# Reading a minibinder's interface with a MoaD/ThiS family protein

The starting design is a 90-residue helical minibinder that lays its second helix across the target, a MoaD/ThiS family protein from Pseudomonadota.

Target: MKIKIKLFGNCKDIFHAPVLQINFAKGAKVKNIRNKLIEIIEKKYSSNKAYKDLIKKSAFCSEHDEIVNDTYVLNKDKMISIIPPIGGG

Starting design: NLEEELLEEYLEDFMEELRYEVKGFFGDESFQELHQYVKIQIKLLLREEEEERGGELSEEELERFFDYEFRKMKNYLRRRYYRYKRRRRQ

The predicted pose of the binder on its target:
């Protein structure tokens, strides 16, 4: 399943894009999105600790602006937004 | 429900005020992104407050909560805008 990940704030700077498109297996959860973003940081950005910490502290929300936690199952979602914390961004 | 209705009312007023104060800095797309960001951040703060106290806030408590948190958010965003404007000139 192809998911668009909308990036806000410092996340745009980390990944050099406003949106990422990533394929996930059917039944994937928001946790799989978080882990994938951390994996990209580990592989492409020298495992930068501050970047990984930002992703670990970030919230996610659905296309309908509902907060979703790591156990949220991606069913018919086409876009999920990552919302970094205030201040530390 | 009451939380969503109040949130939308406060958020609408906040965004209109912010647009007036920082006119020209935020394009339509950036302003819409800011709208979503602020909405979700306030929802996260409300969820945390409800979890800490073990229950929902009354209407009066919600109004006090939104008054406080949107005021803090406005100050935060004003500071970021001023810092951004200074760095762009350098």
């Amino acid at each position: 399943m192809k998911i668009k990940i909308k990036l806000f704030g410092n996340c745009k700077d980390i990944f050099h894009a406003p949106v990422l498109q990533i394929n996930f297996a059917k039944g994937a959860k928001v946790k799989n999105i978080r882990n994938k973003l951390i994996e990209i940081i580990e592989k492409k950005y020298s495992s930068n600790k501050a970047y990984k910490d930002l992703i670990k502290k970030s919230a996610f929300c659905s296309e309908h602006d509902e907060i979703v936690n790591d156990t949220y199952v991606l069913n018919k979602d086409k876009m999920i937004s990552i919302i970094p914390p205030i201040g530390g961004g | 429900n009451l939380e969503e209705e109040l949130l939308e009312e406060y958020l609408e007023d906040f965004m209109e005020e912010l647009r007036y104060e920082v006119k020209g800095f935020f394009g339509d797309e950036s302003f819409q992104e800011l709208h979503q960001y602020v909405k979700i951040q306030i929802k996260l703060l409300l969820r945390e407050e409800e979890e800490e106290r073990g229950g929902e806030l009354s209407e009066e408590e919600l109004e006090r909560f939104f008054d406080y948190e949107f005021r803090k958010m406005k100050n935060y965003l004003r500071r970021r805008y001023y810092r951004y404007k200074r760095r762009r000139r350098q």

The binder's Tyr37, Ile40, Gln41 and Leu44 cover a largely nonpolar target surface that includes Phe8, Ala59, Cys61, Ile67 and Ile83. Polar side chains flank them, while helix 3 meets the target's Ile86 and Gly87. All structures and changes in binding described here are computed, and none has been checked by measurement.

Each round mutates the running best, initially the starting design, and is compared with it. Mutations are always in the binder.

## Helix 2 and the surface around the target's Asp65

Round 1. What does Asp13→Glu/Ile40→Leu do, when Asp13 has no lasting contact and Ile40 rests on the target's Cys61, Asp65 and Ile83?

Prediction: Binding weakens. Leu40 keeps the same partners and Glu13 finds none. The binder's Arg80 gains bonds to the target's Asn10 and Asp13, while its Lys39 loses a salt bridge to Asp65. These contacts do not clearly explain the decline.

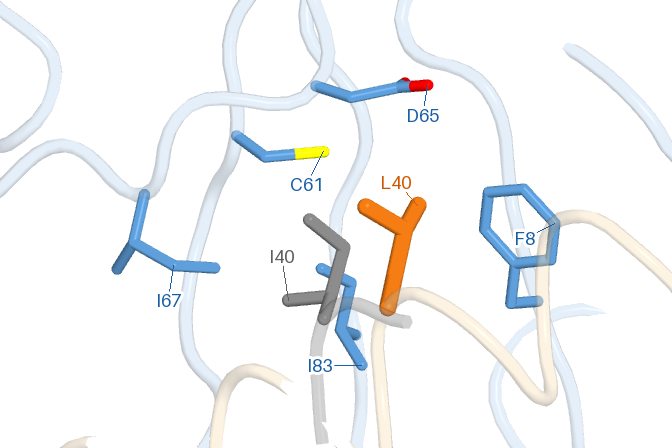
Ile40→Leu near the target's Cys61, Asp65 and Ile83, with the old side chain gray, the new one orange and target residues blue. Dashes in these pictures mark polar contacts in a single prediction; the text goes by what most predictions agree on, which may be fewer bonds.

Round 2. How does Ile40→Glu/Met73→Leu fare, changing that same isoleucine and a methionine lying against the target's Ile86?

Prediction: The variant is far less likely to bind, and the model cannot place it reliably. Glu40 would put a negative charge on a mostly nonpolar patch beside the target's Asp65, a plausible cause, although Leu73 may contribute.

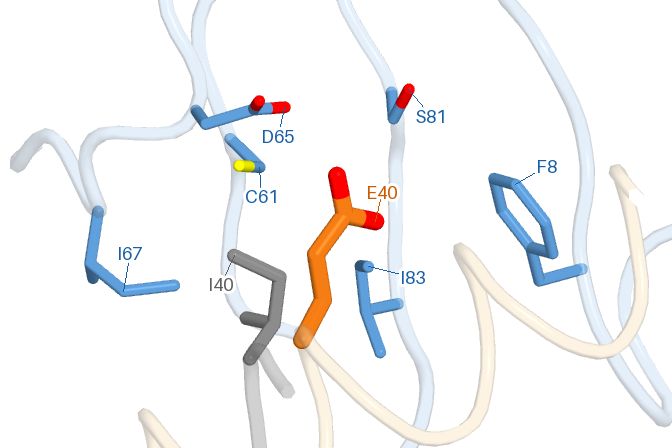
Ile40→Glu among the target's Phe8, Cys61, Asp65 and Ile83.

Round 3. Gln36 hydrogen-bonds to the target's Lys6 and Asp65 and touches Phe8, while Leu77 has no regular partner. What follows from Gln36→Glu/Leu77→Tyr?

Prediction: Predicted affinity decreases sharply, with no dependable pose. Glutamine can both donate and accept hydrogen bonds. Charged glutamate only accepts them, so it might suit the target's Lys6 but would probably repel Asp65.

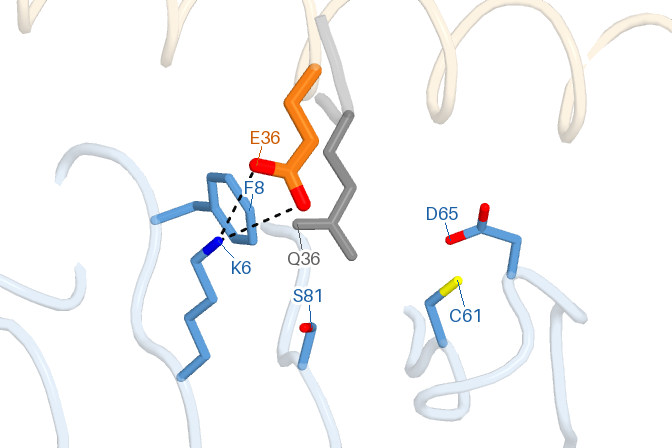
Gln36→Glu beside the target's Lys6, Phe8 and Asp65.

## Along helix 2 and across to helix 3

Round 4. Tyr37 covers the target's Phe8, Ile83 and Pro84 and hydrogen-bonds to the Pro84 backbone; Leu44 meets Ala59 and Ile67. What about Tyr37→Ile/Leu44→Ala?

Prediction: This is expected to be a weaker binder, and its placement is uncertain. Both side chains shrink, which probably leaves nonpolar surface uncovered, and isoleucine cannot replace the tyrosine's hydrogen bond.

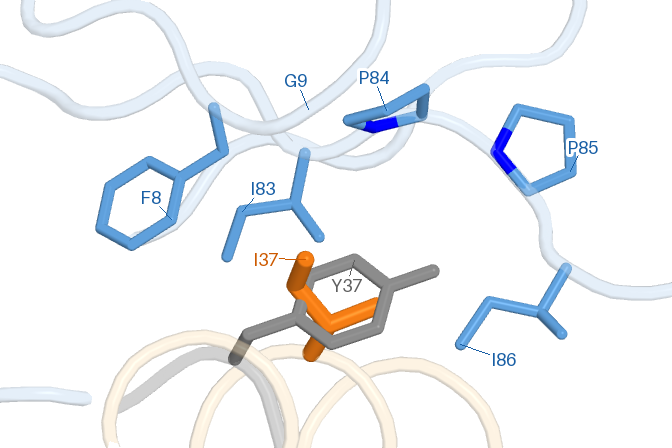
Tyr37→Ile near the target's Phe8, Ile83 and Pro84.

Round 5. Glu33 forms a salt bridge with the target's Lys12, and Lys43 bonds to the Asp65 backbone and pairs with Glu66. Where does Glu33→Ala/Lys43→Ser land?

Prediction: It comes out far behind, without a trustworthy pose. Short, uncharged side chains cannot form either salt bridge, so the helix may lose its hold at both ends.

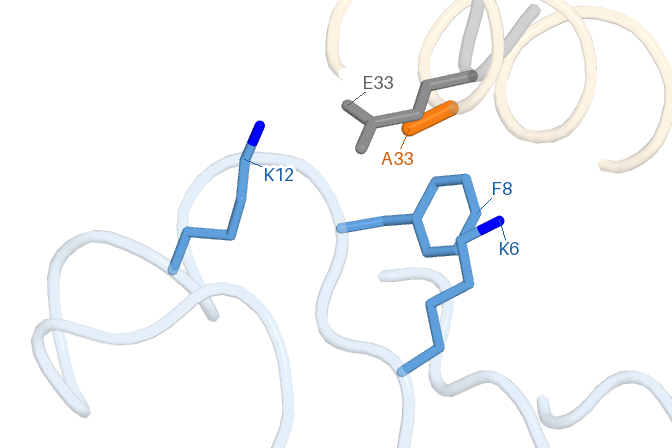
Glu33→Ala near the target's Lys6, Phe8 and Lys12.

Round 6. What happens with Glu33→Ile/Gln36→Glu, at the residues that engage the target's Lys12 and its Lys6, Phe8 and Asp65?

Prediction: Binding is predicted to weaken greatly, and no pose is convincing. Isoleucine cannot pair with the target's Lys12, and an acid again faces Asp65. Glu36 is shared with round 3, which casts suspicion on it without isolating it.

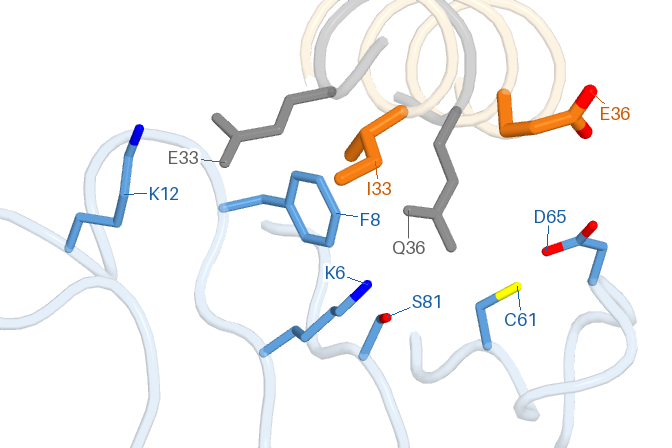
Glu33→Ile and Gln36→Glu near the target's Lys6, Phe8, Lys12 and Asp65.

Round 7. Gln36 links the target's Lys6 and Asp65, and Tyr76 lies over Ile86 and Gly87. What is the effect of Gln36→Tyr/Tyr76→Gly?

Prediction: By the model, binding is less likely and the pose is doubtful. A bulky ring may not reproduce glutamine's hydrogen bonds, while glycine removes the cover over the target's Ile86 and tends to destabilize helices.

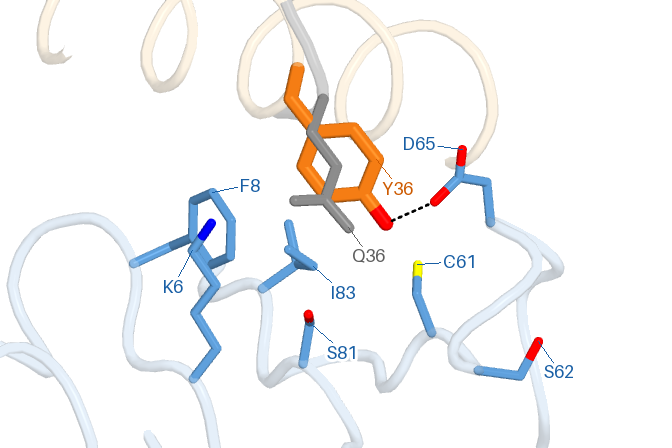
Gln36→Tyr among the target's Lys6, Phe8 and Asp65.

Round 8. How about Lys43→Glu/Tyr76→Arg, where the lysine engages the target's Asp65 and Glu66 and the tyrosine covers Ile86 and Gly87?

Prediction: Predicted affinity falls steeply, leaving the pose unresolved. Glu43 would face acidic target residues, and Arg76 would bring charge to a nonpolar contact. Either could be responsible.

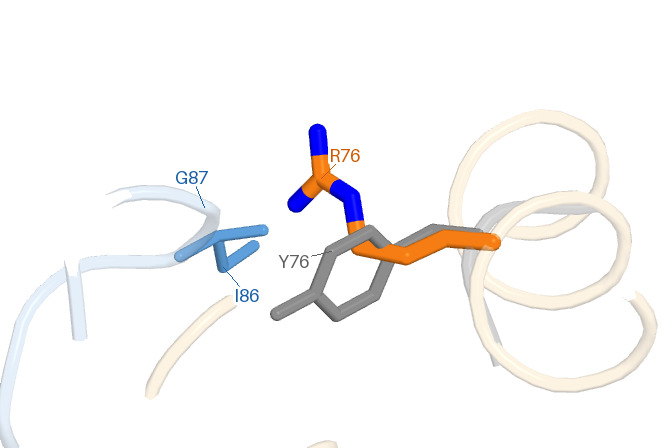
Tyr76→Arg by the target's Ile86 and Gly87, with the variant laid onto the earlier design's pose.

## The target's Ile83 to Gly87 stretch and its neighbors

Round 9. Gln41 touches the target's Ile83 and Ile86 and hydrogen-bonds to the Pro84 backbone; Leu44 touches Ala59 and Ile67. What does Gln41→Trp/Leu44→Val bring?

Prediction: The pair is predicted to strengthen binding and becomes the running best. Trp41 spreads over the target's Ile83, Pro84, Pro85 and Ile86, Val44 keeps Ile67, and the binder's Tyr37 gains Gly9. The broad indole ring plausibly outweighs the lost hydrogen bond and a lost salt bridge from the binder's Lys39 to Asp65, though valine's share is unknown.

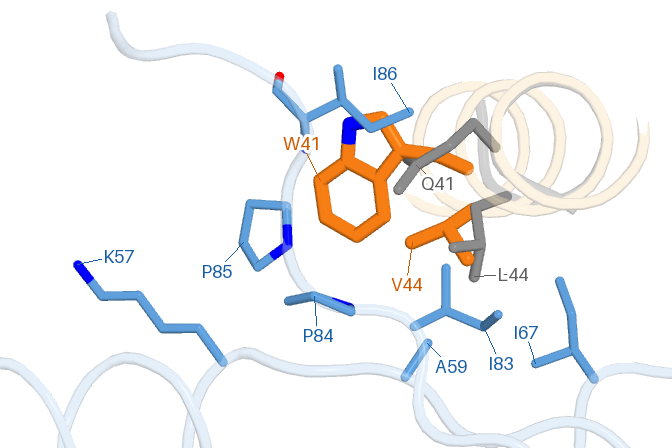
Gln41→Trp and Leu44→Val against the target's Ala59, Ile67 and Ile83 through Ile86.

Round 10. Tyr37 now spans the target's Phe8, Gly9, Ile83, Pro84 and Ile86, while Lys43 only grazes Asp65 and Ile67. How does Tyr37→Glu/Lys43→Ala compare?

Prediction: It is expected to be a much weaker binder. Glu37 retains only the target's Phe8 and Ile86 and loses the backbone hydrogen bond, while Ala43 just brushes Ile67. The binder's Gln36 also lets go of Lys6. Trading a ring for a charge in this nonpolar site is the likelier cause.

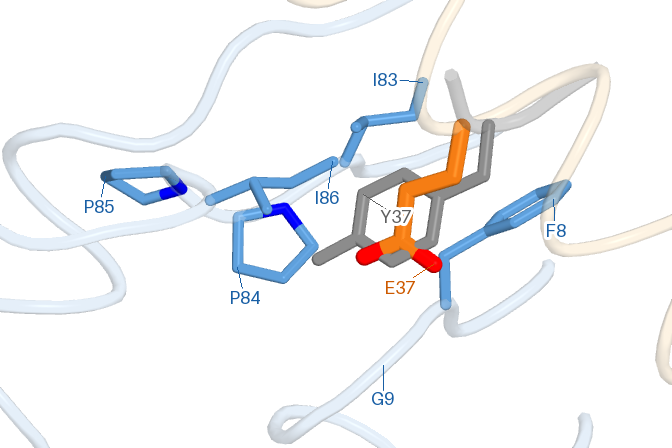
Tyr37→Glu by the target's Phe8, Gly9, Ile83, Pro84 and Ile86.

Round 11. Neither Glu3 nor Leu77 holds a consistent contact with the target. What comes of Glu3→Ala/Leu77→Tyr?

Prediction: Predicted affinity increases, and both mutations join the running best. Tyr77 reaches the target's Ile86, while Ala3 makes no contact. The binder's Asp28 gains a backbone hydrogen bond to Lys12, though it sits near the target's like-charged Asp13. Extra cover on Ile86 may explain the gain, which suggests that Glu36 was the trouble in round 3.

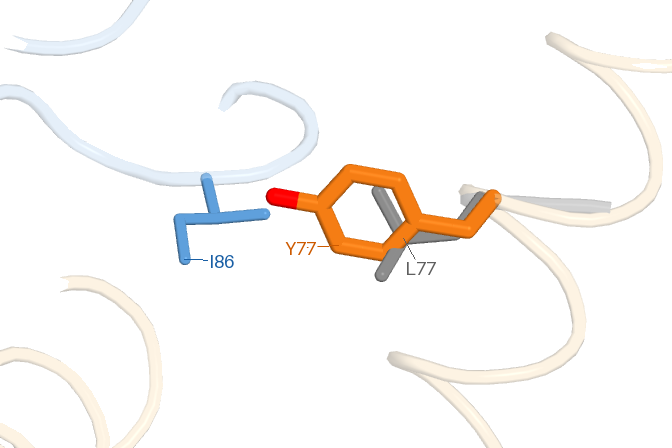
Leu77→Tyr next to the target's Ile86.

Round 12. With Val44 on the target's Ile67 and Tyr76 on Ile86 and Gly87, what does Val44→Phe/Tyr76→Ser do?

Prediction: The variant comes out behind. Phe44 adds the target's Ala59 and the binder's Val38 settles against Ile86, but Ser76 only skims Gly87. Losing the ring at 76 probably costs more than these contacts return.

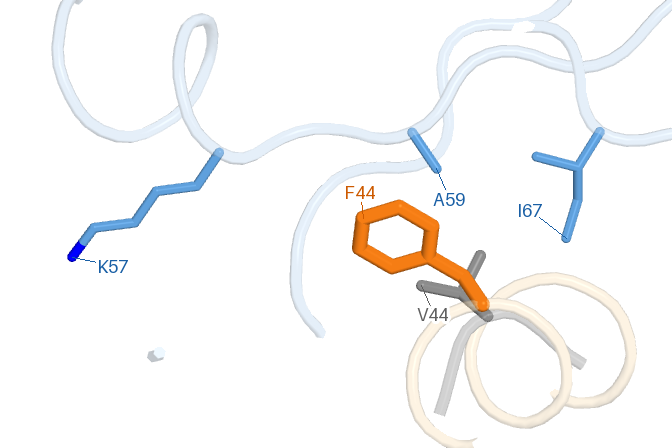
Val44→Phe near the target's Lys57, Ala59 and Ile67.

Round 13. Glu33 touches the target's Phe8 and pairs with Lys12, while Val38 lightly brushes Ile86. What is expected of Glu33→Tyr/Val38→Ala?

Prediction: It is less likely to bind, by the model. Tyr33 makes only glancing contact with the target's Lys6 and Phe8, and Ala38 stays marginal. The salt bridge disappears, as does a hydrogen bond from the binder's Glu29 to the Gly9 backbone, and these losses may account for the decline.

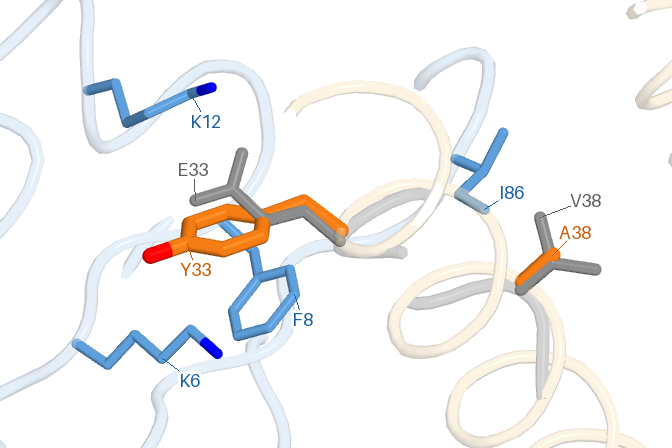
Glu33→Tyr and Val38→Ala with the target's Lys6, Phe8, Lys12 and Ile86.

Round 14. What of Tyr37→Arg/Tyr77→Pro, replacing the ring between the target's Phe8 and Pro84 and another ring on Ile86?

Prediction: Binding is predicted to weaken severely. Arg37 keeps most of the tyrosine's partners and hydrogen-bonds to the target's Pro84 and Pro85 backbone, but may bury a charge in doing so. Pro77 loses Ile86 and could distort helix 3. The binder's Gln36 also loses its bond to Lys6.

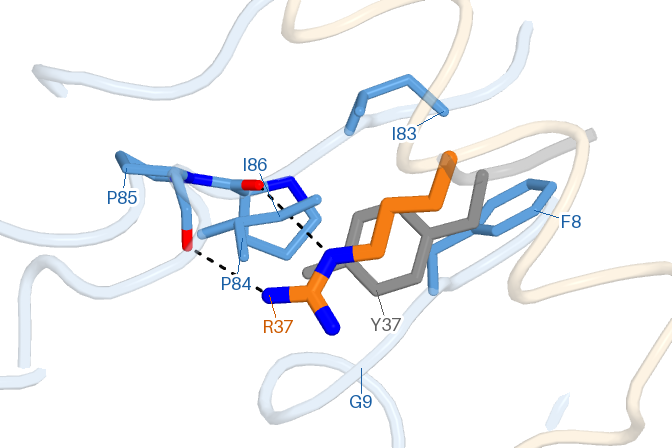
Tyr37→Arg among the target's Phe8 and Ile83 through Ile86.

## The binder's loop and the helices beyond it

Round 15. Asp28 bonds through its backbone to the target's Lys12 and lies near Asp13; Ile40 sits on Cys61, Asp65 and Ile83. How does Asp28→Ala/Ile40→Leu turn out?

Prediction: Predicted affinity is essentially unchanged, and the running best stands. Ala28 gives up both the hydrogen bond and the repulsion, which may cancel. Leu40 adds the target's Phe8, and the binder's Arg47 bonds to the Ile67 backbone, without evident benefit.

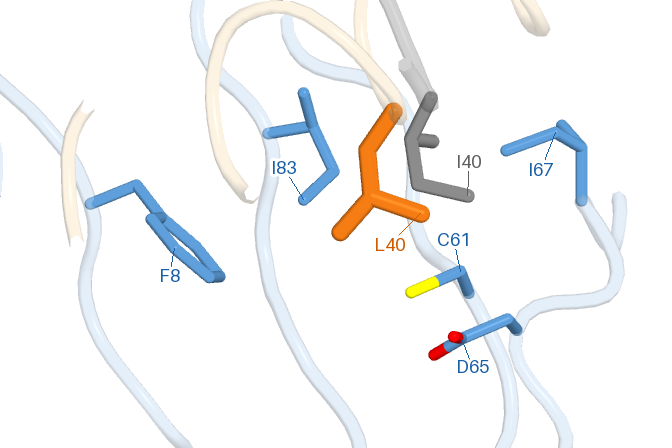
Ile40→Leu with the target's Phe8, Cys61, Asp65 and Ile83.

Round 16. Trp41 covers the target's Ile83 through Ile86, and Lys43 hydrogen-bonds to the Asp65 backbone. What does Trp41→Met/Lys43→Trp yield?

Prediction: A far weaker binder is expected, with no reliable placement. Methionine probably cannot match the indole's flat surface, and tryptophan at 43 puts uncharged bulk beside an acidic edge of the target.

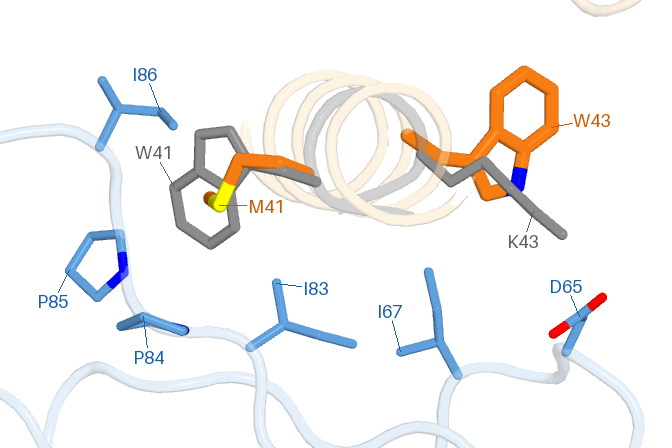
Trp41→Met and Lys43→Trp near the target's Asp65, Ile67 and Ile83 through Ile86.

Round 17. Glu29 bonds to the target's Gly9 backbone and pairs with Lys12, while Val44 touches Ile67. Where does Glu29→His/Val44→Ala finish?

Prediction: It falls far behind, and the model settles on no clear pose. Histidine lacks the charge to pair with the target's Lys12, and alanine may be too short for Ile67, as it may have been in round 4.

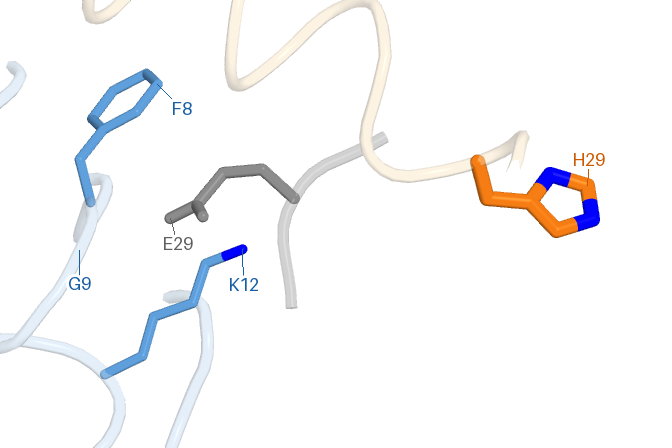
Glu29→His near the target's Phe8, Gly9 and Lys12, with the variant laid onto the earlier design's pose.

Round 18. Lys39 now has no persistent partner, and Met73 leans on the target's Ile86. What results from Lys39→Arg/Met73→Ile?

Prediction: The design is more likely to bind, by the model, and becomes the running best. Arg39 remains unpaired and Ile73 still meets the target's Ile86, so the contacts do not explain the gain. The less flexible isoleucine may simply fit more snugly.

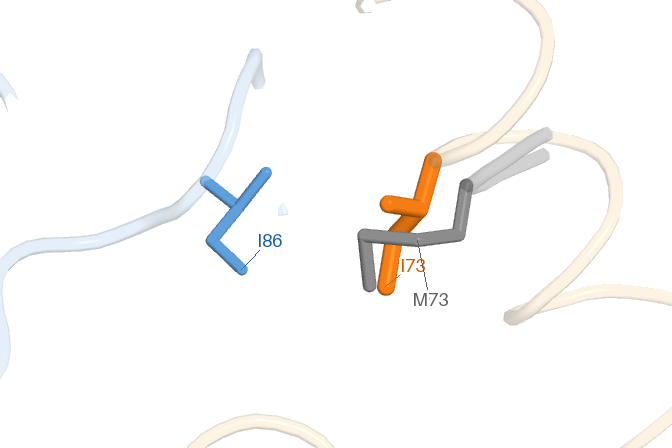
Met73→Ile against the target's Ile86.

Round 19. Glu29 engages the target's Gly9 and Lys12, and Ile40 meets Cys61, Asp65 and Ile83. What does Glu29→Asp/Ile40→Leu change?

Prediction: The two designs come out about level, so the running best stays. The shorter Asp29 loses its partners, and Leu40 trades the target's Asp65 for Phe8. The binder's Asp28 and Gln36 lose bonds to Lys12 and Lys6, perhaps offset as its Lys43 and Arg47 bond to the Asp65 and Ile67 backbone.

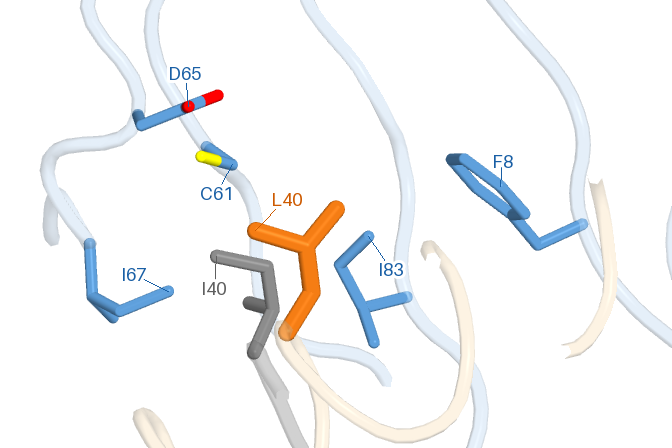
Ile40→Leu beside the target's Phe8, Cys61, Asp65 and Ile83.

## The whole interface

The best design comes from round 18 and carries Glu3→Ala/Lys39→Arg/Gln41→Trp/Leu44→Val/Met73→Ile/Leu77→Tyr. It is predicted to bind far more strongly than the start, with a confidently modelled interface.

Final design: NLAEELLEEYLEDFMEELRYEVKGFFGDESFQELHQYVRIWIKVLLREEEEERGGELSEEELERFFDYEFRKIKNYYRRRYYRYKRRRRQ

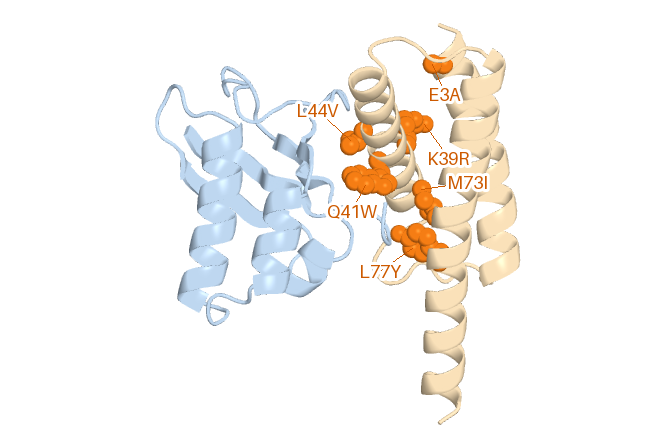
The final complex, with the target pale blue, the binder pale orange and side chains that differ from the start as orange spheres.

Because mutations came in pairs, individual preferences are inferences. The predictions favor broad nonpolar cover over the target's Ile83 to Gly87 stretch: Tyr37 with its backbone hydrogen bond, Trp41, and Ile73, Tyr76 and Tyr77 gathered around Ile86. They favor isoleucine at binder position 40, with leucine showing no advantage, and a nonpolar side chain larger than alanine at 44, against the target's Ala59 and Ile67.

At the rim, they favor Glu33 facing the target's Lys12, Gln36 linking Lys6 and Asp65, and lysine at 43 near the acidic Asp65 and Glu66. The binder's loop contacts at 28 and 29 appear more negotiable. The predictions argue against acids at binder positions 36, 40 and 43, charge at 37, small or charged replacements for Tyr76, and proline at 77.